Designing a nanobody against Kingella kingae RtxC

The target is the protein-lysine myristoyltransferase RtxC from Kingella kingae: MDKFSELGSIAWLWTNSELHQNWPLSLFSTNVIPAIETQQYVLLVRDGMPIAYCSWARLNLETEVKYINDVTSLKLEDWQSGDRYWFIDWIAPFGDSYLLTKHMRKLFSDGLFRAIRVDAGSPNGKISEFYGRNVDAKLAMQSFEQYQKELMNALSQQDNFIISTSK

The starting nanobody, numbered sequentially along its chain, is: QVQLVESGGGLVQPGGSLRLSCVASGFTFGTSVNDIMGWFRQAPGKEREGLSRIWLGFENVTSYSDSVKGRFTISRDNAKNTVYLQMNSLKPEDTAVYYCARRSSNLGGPPIYTYWGQGTQVTVSS

Folding the sequences together gives this model.
């Protein structure tokens, strides 16, 4: 599938997503173009129709701090900055999220992922943690605890207080 | 409607202590990684200065400017929807109007402090 057909398929899924349909078009370019350029995405199709899409970035700690502070901040070079995996998009608007989950758990059976999960109608995000089917649950929990400690320490080390007001 | 109300300002001697409170309404503490509150101050003729931040979505994540590190402590009480600033070893140069502020949790926009209290005066003099 050429990249324009892939863009069209992903745009179709975005327009059918309650979360994404009200986002400006510039966010589509920011979130989707890097996924295609890095080939860090999966697109599921059934009977010629796109049904699910996800993408991921591989971040270093500094970029992870940037992403936590602003989920729109990642640039193309950030998507392969390290080995801390984050889902960037996860779209299954027709009820096929379980198929995407099965696919990703098989593809990254030894992997550890995080995501900022956002519900439609809520501006608040929470961190969700995922691990592949071959990963020992205790080791996964220890790894995510270490990631959280490193992130919390990096956030606490920020000392620039740039004041921005709404005008 | 997010509202922030500061209290606890006043006149205090050099070396003294004061505790500021910021009562928040219109949102629930600790439900988002982007839920950040901070304390700021502004002395007459000077620019507003950031003092401390607390990330409400994490346990025990705070930061301080160098001017107050070691003297000031930010904390919170989720049950009261309140953030505090404990100020110890106060100096005359700490005299200012103190503000609490909440950063917008709009995931699609820049991280700016959009909600501000009216401020409370702190005066340090003998």

Every structure and binding outcome here is a computed prediction, not a measurement.

Q: L107->V in the binder's CDR3: keep or toss, going by predicted binding?

A: Toss; predicted binding is as poor as before. Valine is a shorter, still hydrophobic side chain, but neither version settles into a reliable position on the target, so there are no contacts to compare. The starting design remains the parent sequence.

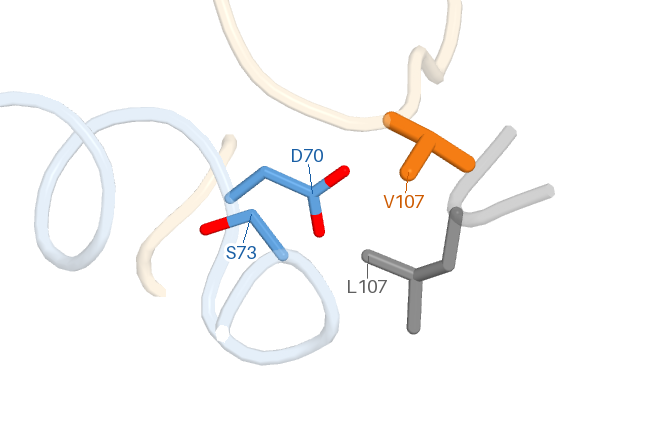
L107->V near target D70 and S73, with the old binder laid onto the new pose, the old side chain gray, the new one orange and target residues blue. Each close-up shows one of several predicted models, with close polar atoms joined by dashes; a bond that most other predictions lack is treated as absent in the text.

Q: True or false: R53->L/L107->W/Y113->T would cost the binder some predicted binding.

A: False; it stays equally poor. The mutant removes a positive charge from CDR2 and redistributes aromatic bulk in CDR3, yet its placement on the target is still uncertain. None of these substitutions is kept.

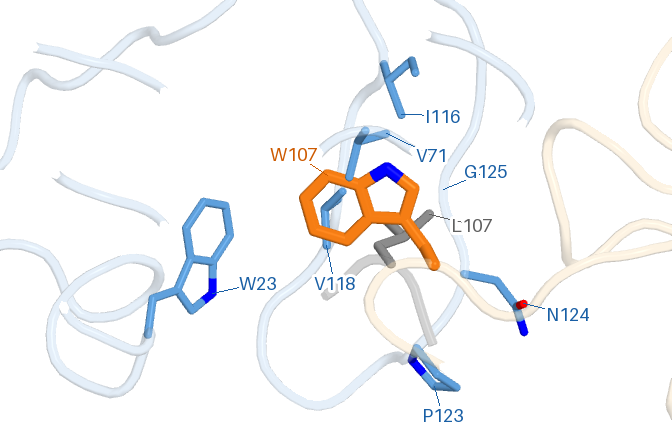
L107->W with target W23, V71, I116 and V118.

Q: Before S32->L/P111->L/I112->Q goes on the order sheet, is it expected to hurt binding?

A: No, it is essentially neutral in the prediction, which remains poor. New leucines in CDR1 and CDR3, together with a polar glutamine at 112, produce no trustworthy interface. The parent sequence stands.

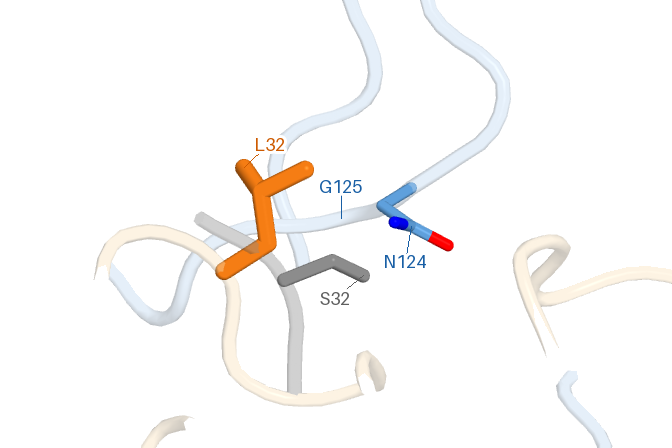
S32->L with target N124 and G125.

Q: Could you tell me whether the R53->W mutant loses or gains predicted affinity relative to the parent sequence?

A: Neither. Tryptophan offers a broad ring in place of a flexible, charged CDR2 side chain, but the binder still finds no convincing way to dock. R53 stays.

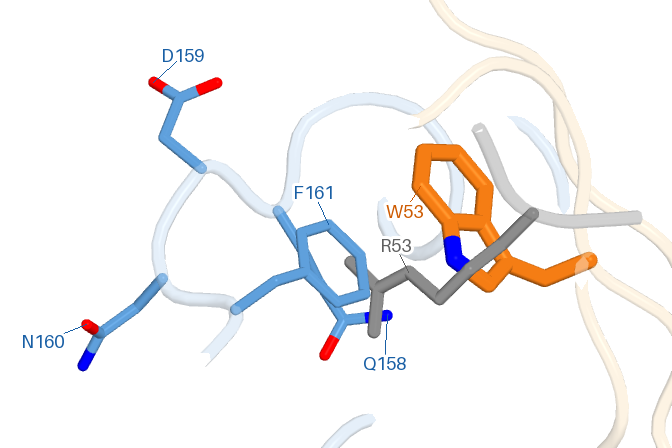
R53->W with target Q158, D159, N160 and F161.

Q: How does predicted affinity change with V61->W?

A: It holds steady at the same poor level. Enlarging this hydrophobic CDR2 residue leaves the complex too uncertain for its contacts to explain anything, and the substitution is dropped.

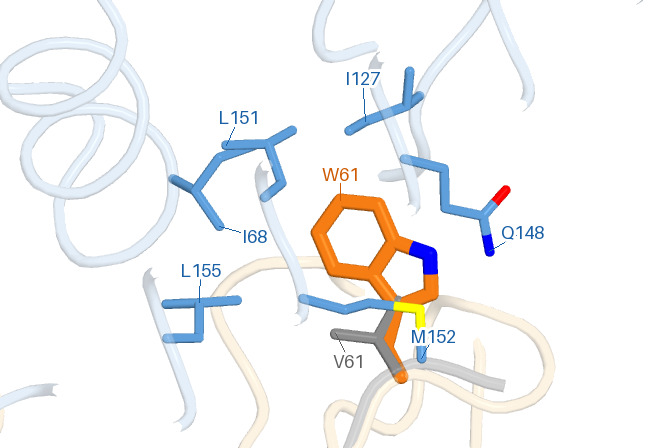
V61->W, with the old binder laid onto the new pose, among target I68, I127, L151, M152 and L155.

Q: T31->D: keep or toss, binding-wise?

A: Keep; predicted binding improves. With threonine at this CDR1 position the binder has no dependable placement, whereas the aspartate is modelled just grazing target G125 and K126. A negative charge near that lysine plausibly helps orient the loop, although so light a contact explains the gain only in part. This mutant becomes the parent sequence.

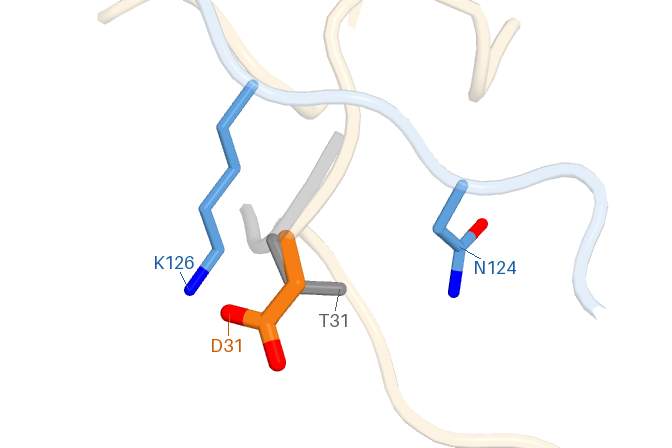
T31->D with target N124 and K126.

Q: True or false: I112->T would weaken modelled binding.

A: False; predicted binding is retained. In CDR3, isoleucine rests against target S164, while the smaller threonine has no lasting contact. Binder F40 and R48 lose their packing on target I163, but binder R103 gains target N69, and binder L107 gains target W23 and P123. These shifts may cancel out. The parent sequence is unchanged.

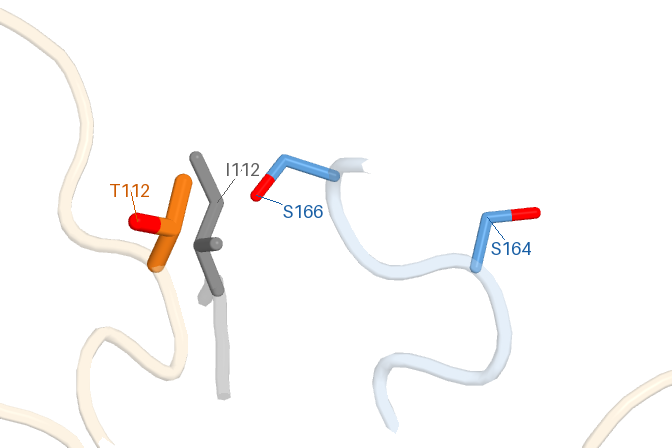
I112->T with target S164 and S166.

Q: Before we order N34->L, does it hurt predicted binding?

A: No, it is predicted to help greatly. The CDR1 asparagine only brushes target I68 and V71, whereas leucine packs against target V71 and I116. Binder R103 also comes to rest on target N69. The likely reason is that a nonpolar side chain suits this hydrophobic patch far better than an amide, which needs hydrogen-bond partners. L34 is carried forward.

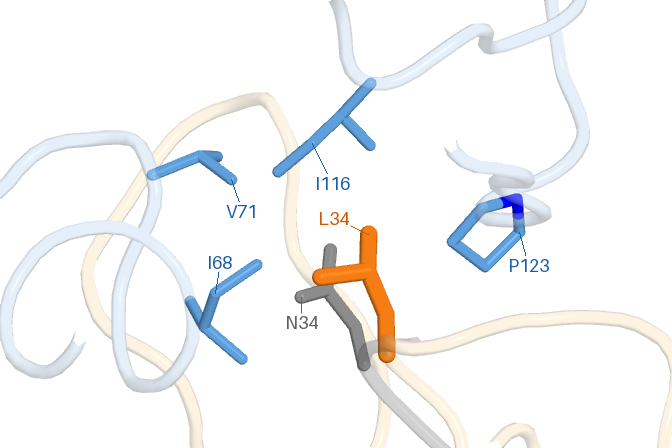
N34->L with target I68, V71, I116 and P123.

Q: Does I112->T/Y113->W/T114->S lose or gain affinity relative to the parent sequence?

A: It gains predicted affinity. Beforehand, binder I112 lies against target S164 and S166, binder Y113 makes a backbone-to-backbone hydrogen bond with S164, and binder T114 skims S166. None of the new CDR3 residues holds a steady contact, so the local picture does not explain the gain.

Elsewhere, binder V33, F40 and F58 pick up target I116, F161 and I68, respectively, while binder L34 leaves target V71 and binder S65 leaves target F161. The binder may be seated better overall, but no single substitution can take the credit. All three enter the parent sequence.

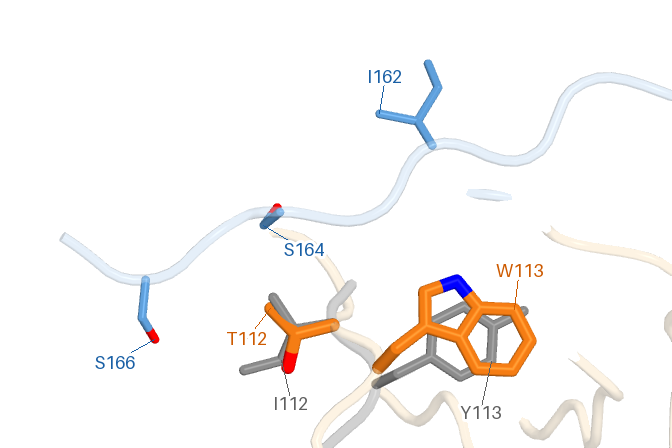
I112->T/Y113->W with target I162, S164 and S166.

Q: What happens to predicted affinity with S32->D?

A: It holds about steady. Like the serine, this CDR1 aspartate sits against target G125, and it adds a hydrogen bond to that residue's backbone and a salt bridge with target R117. Packing shifts too: binder L34 gains target I68 and V71, while binder V33, F40 and F58 lose the contacts they have just acquired. Those losses, or the cost of stripping water from a charge, may offset the new bonds. S32 stays.

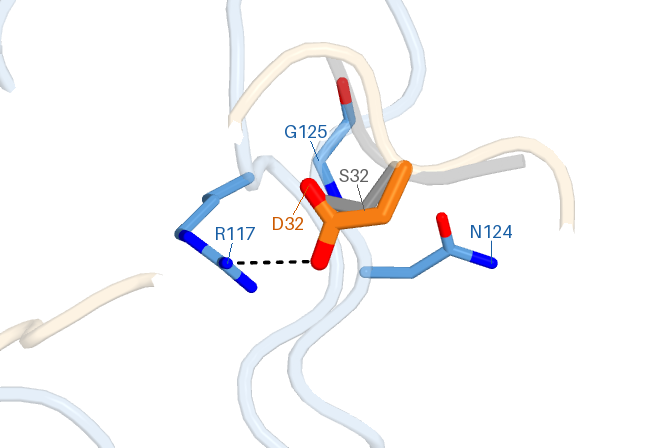
S32->D with target R117, N124 and G125.

Q: L34->Y: keep or toss?

A: Toss; predicted binding worsens sharply. Leucine in the parent sequence contacts target I116, and tyrosine reaches V71 and G125 as well. Yet its binder neighbours suffer: D31 loses packing on target K126, and V33 on target I116. New hydrogen bonds to target N160 and S164 from elsewhere in the binder do not make up the difference. Since asparagine also does much worse than leucine, the site seems to prefer a medium-sized, wholly nonpolar side chain.

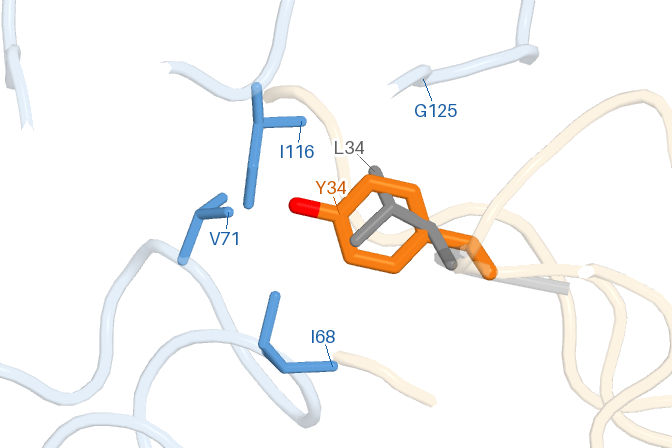
L34->Y with target I68, V71, I116 and G125.

Q: True or false: G108->P would cost the binder some of its binding.

A: False; it gains slightly in the prediction. The CDR3 glycine hardly reaches target W23, P24 and L27, while the proline ring nestles against W23 and P24. Binder L107 gains target V71 and binder R53 hydrogen-bonds to the backbone of target N160, though binder F40 lets go of target F161. Added nonpolar surface against the target's rings probably helps. P108 is kept.

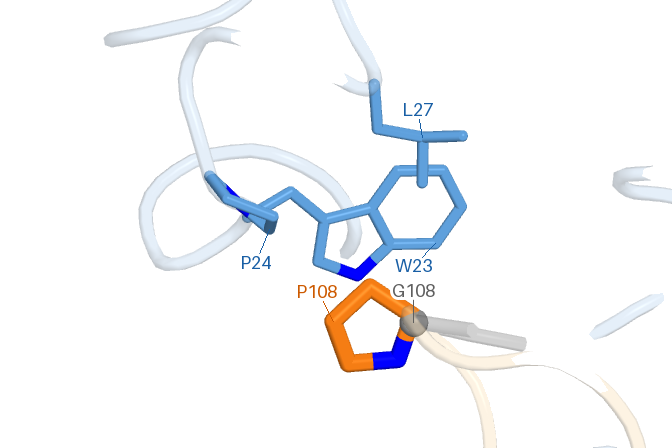
G108->P with target W23, P24 and L27.

Q: Before R103->T is ordered, should we expect it to hurt binding?

A: Yes, predicted binding suffers. The long CDR3 arginine donates a hydrogen bond to the backbone of target N69. Threonine, presumably too short to span the gap, makes no stable contact. Packing on target K126, S156 and I163 is also lost elsewhere, despite gains at target N124, Q148 and F161. The parent sequence retains R103.

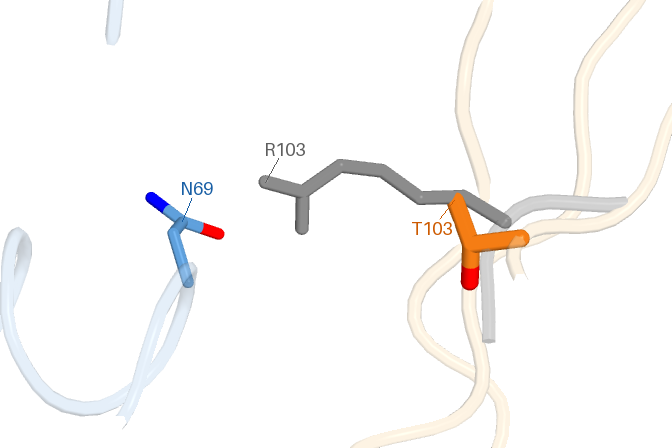
R103->T with target N69.

Q: Would you tell me whether L107->V, made in the current parent sequence, loses or gains affinity?

A: It loses a little predicted affinity. Leucine spans target W23, V71 and V118; valine keeps W23 and V118 but misses V71, probably for lack of reach. Binder T62 and S63 also lose target S156, although some packing is gained elsewhere. A substitution that makes no difference in the poorly placed starting design thus shows a cost once there is an interface to disturb. L107 stays.

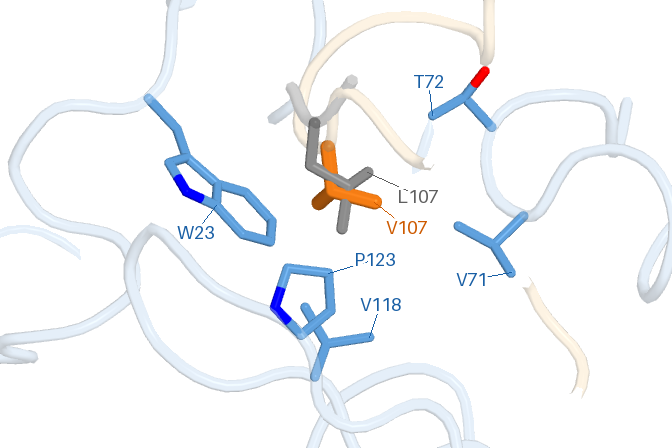
L107->V with target W23, V71, T72, V118 and P123.

Q: How would you describe the change in predicted affinity from P108->M?

A: Predicted affinity barely moves. Methionine keeps proline's packing on target W23 and P24 and extends to L27, but among other shifts binder D31 loses its salt bridge with target K126. That a flexible residue does about as well suggests that nonpolar contact matters more here than proline's rigidity. The parent sequence keeps P108.

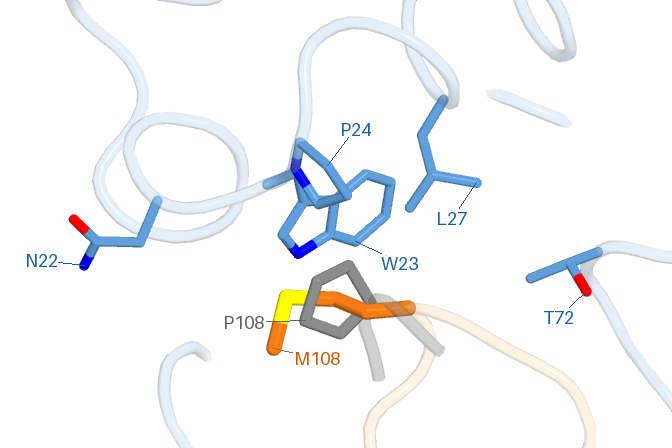
P108->M with target N22, W23, P24, L27 and T72.

Q: W55->Y: keep or toss, as far as binding goes?

A: Keep; predicted binding improves slightly. The CDR2 tryptophan leans on target L155. Tyrosine preserves that contact, adds target I68, and hydrogen-bonds to target N69 and Q158, while binder R53 and S63 also close in on Q158. A smaller ring tipped with a hydroxyl appears to suit this boundary between hydrophobic and polar residues.

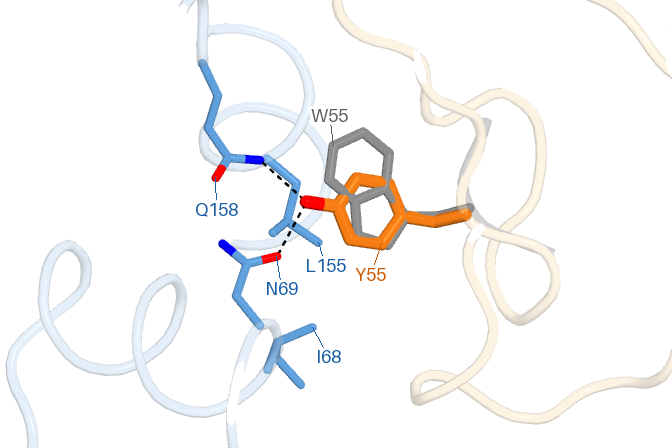
W55->Y with target I68, N69, L155 and Q158.

Q: True or false: G109->Y would sacrifice some predicted binding.

A: False; predicted binding is about the same. The CDR3 glycine makes only glancing contact with target T72, whereas tyrosine lies against target P24. Binder S32 and V33 gain contacts with target G125, but binder D31 loses packing on target K126, and binder Y55 on target I68. It looks like an even trade, and G109 stays.

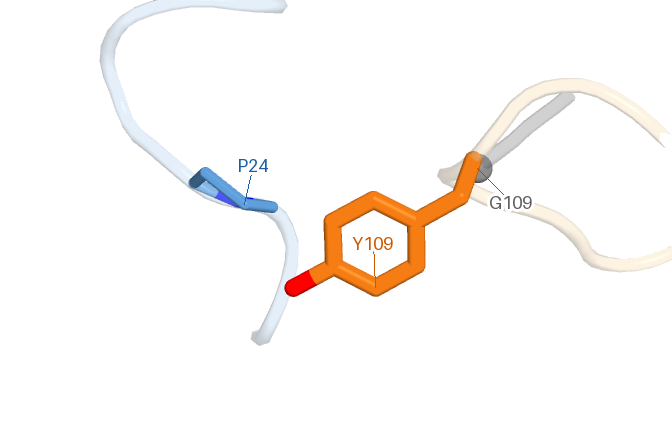
G109->Y with target P24.

The best design overall carries T31->D/N34->L/W55->Y/G108->P/I112->T/Y113->W/T114->S. It is predicted to bind far better than the start, with a confidently modelled interface.

Its sequence is: QVQLVESGGGLVQPGGSLRLSCVASGFTFGDSVLDIMGWFRQAPGKEREGLSRIYLGFENVTSYSDSVKGRFTISRDNAKNTVYLQMNSLKPEDTAVYYCARRSSNLPGPPTWSYWGQGTQVTVSS

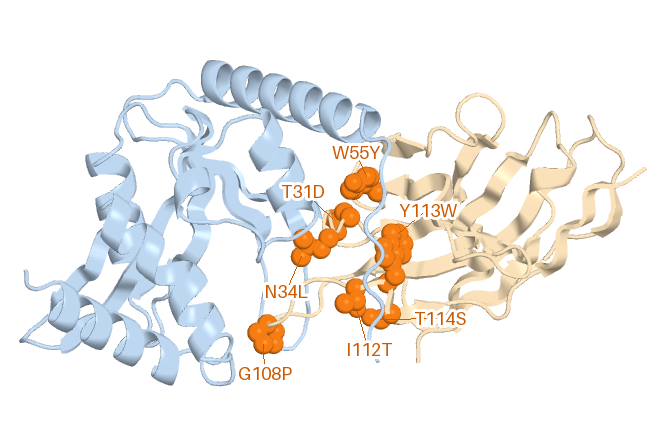
The whole final complex, with the target pale blue, the binder pale orange and the side chains that differ from the start as orange spheres.

What, then, does RtxC want from a binder? In CDR1, the predictions favor an acidic residue at 31, which ends up in a salt bridge with target K126, and a medium-sized hydrophobic one at 34, against target I116. Between them, binder V33 pairs its backbone with target G125. In CDR2, they favor tyrosine at 55, where it can both pack and hydrogen-bond, while binder F58 and V61 cover the target helix bearing M152 and L155.

In CDR3, they favor a long hydrogen-bond donor at 103 for the backbone of target N69, leucine at 107 for target W23, V71 and V118, and a nonpolar residue at 108 for target W23 and P24. In the final model, binder T112, W113 and S114 do engage the target's stretch from I163 to S166, helped by framework F40 and W116, though the evidence supports those substitutions only as a group.

The predictions argue against a small polar residue or a bulky tyrosine at binder position 34, and against shortening the side chains at 103 and 107. They give no reward for extra contacts at 32, 108 or 109 that come at the expense of existing ones.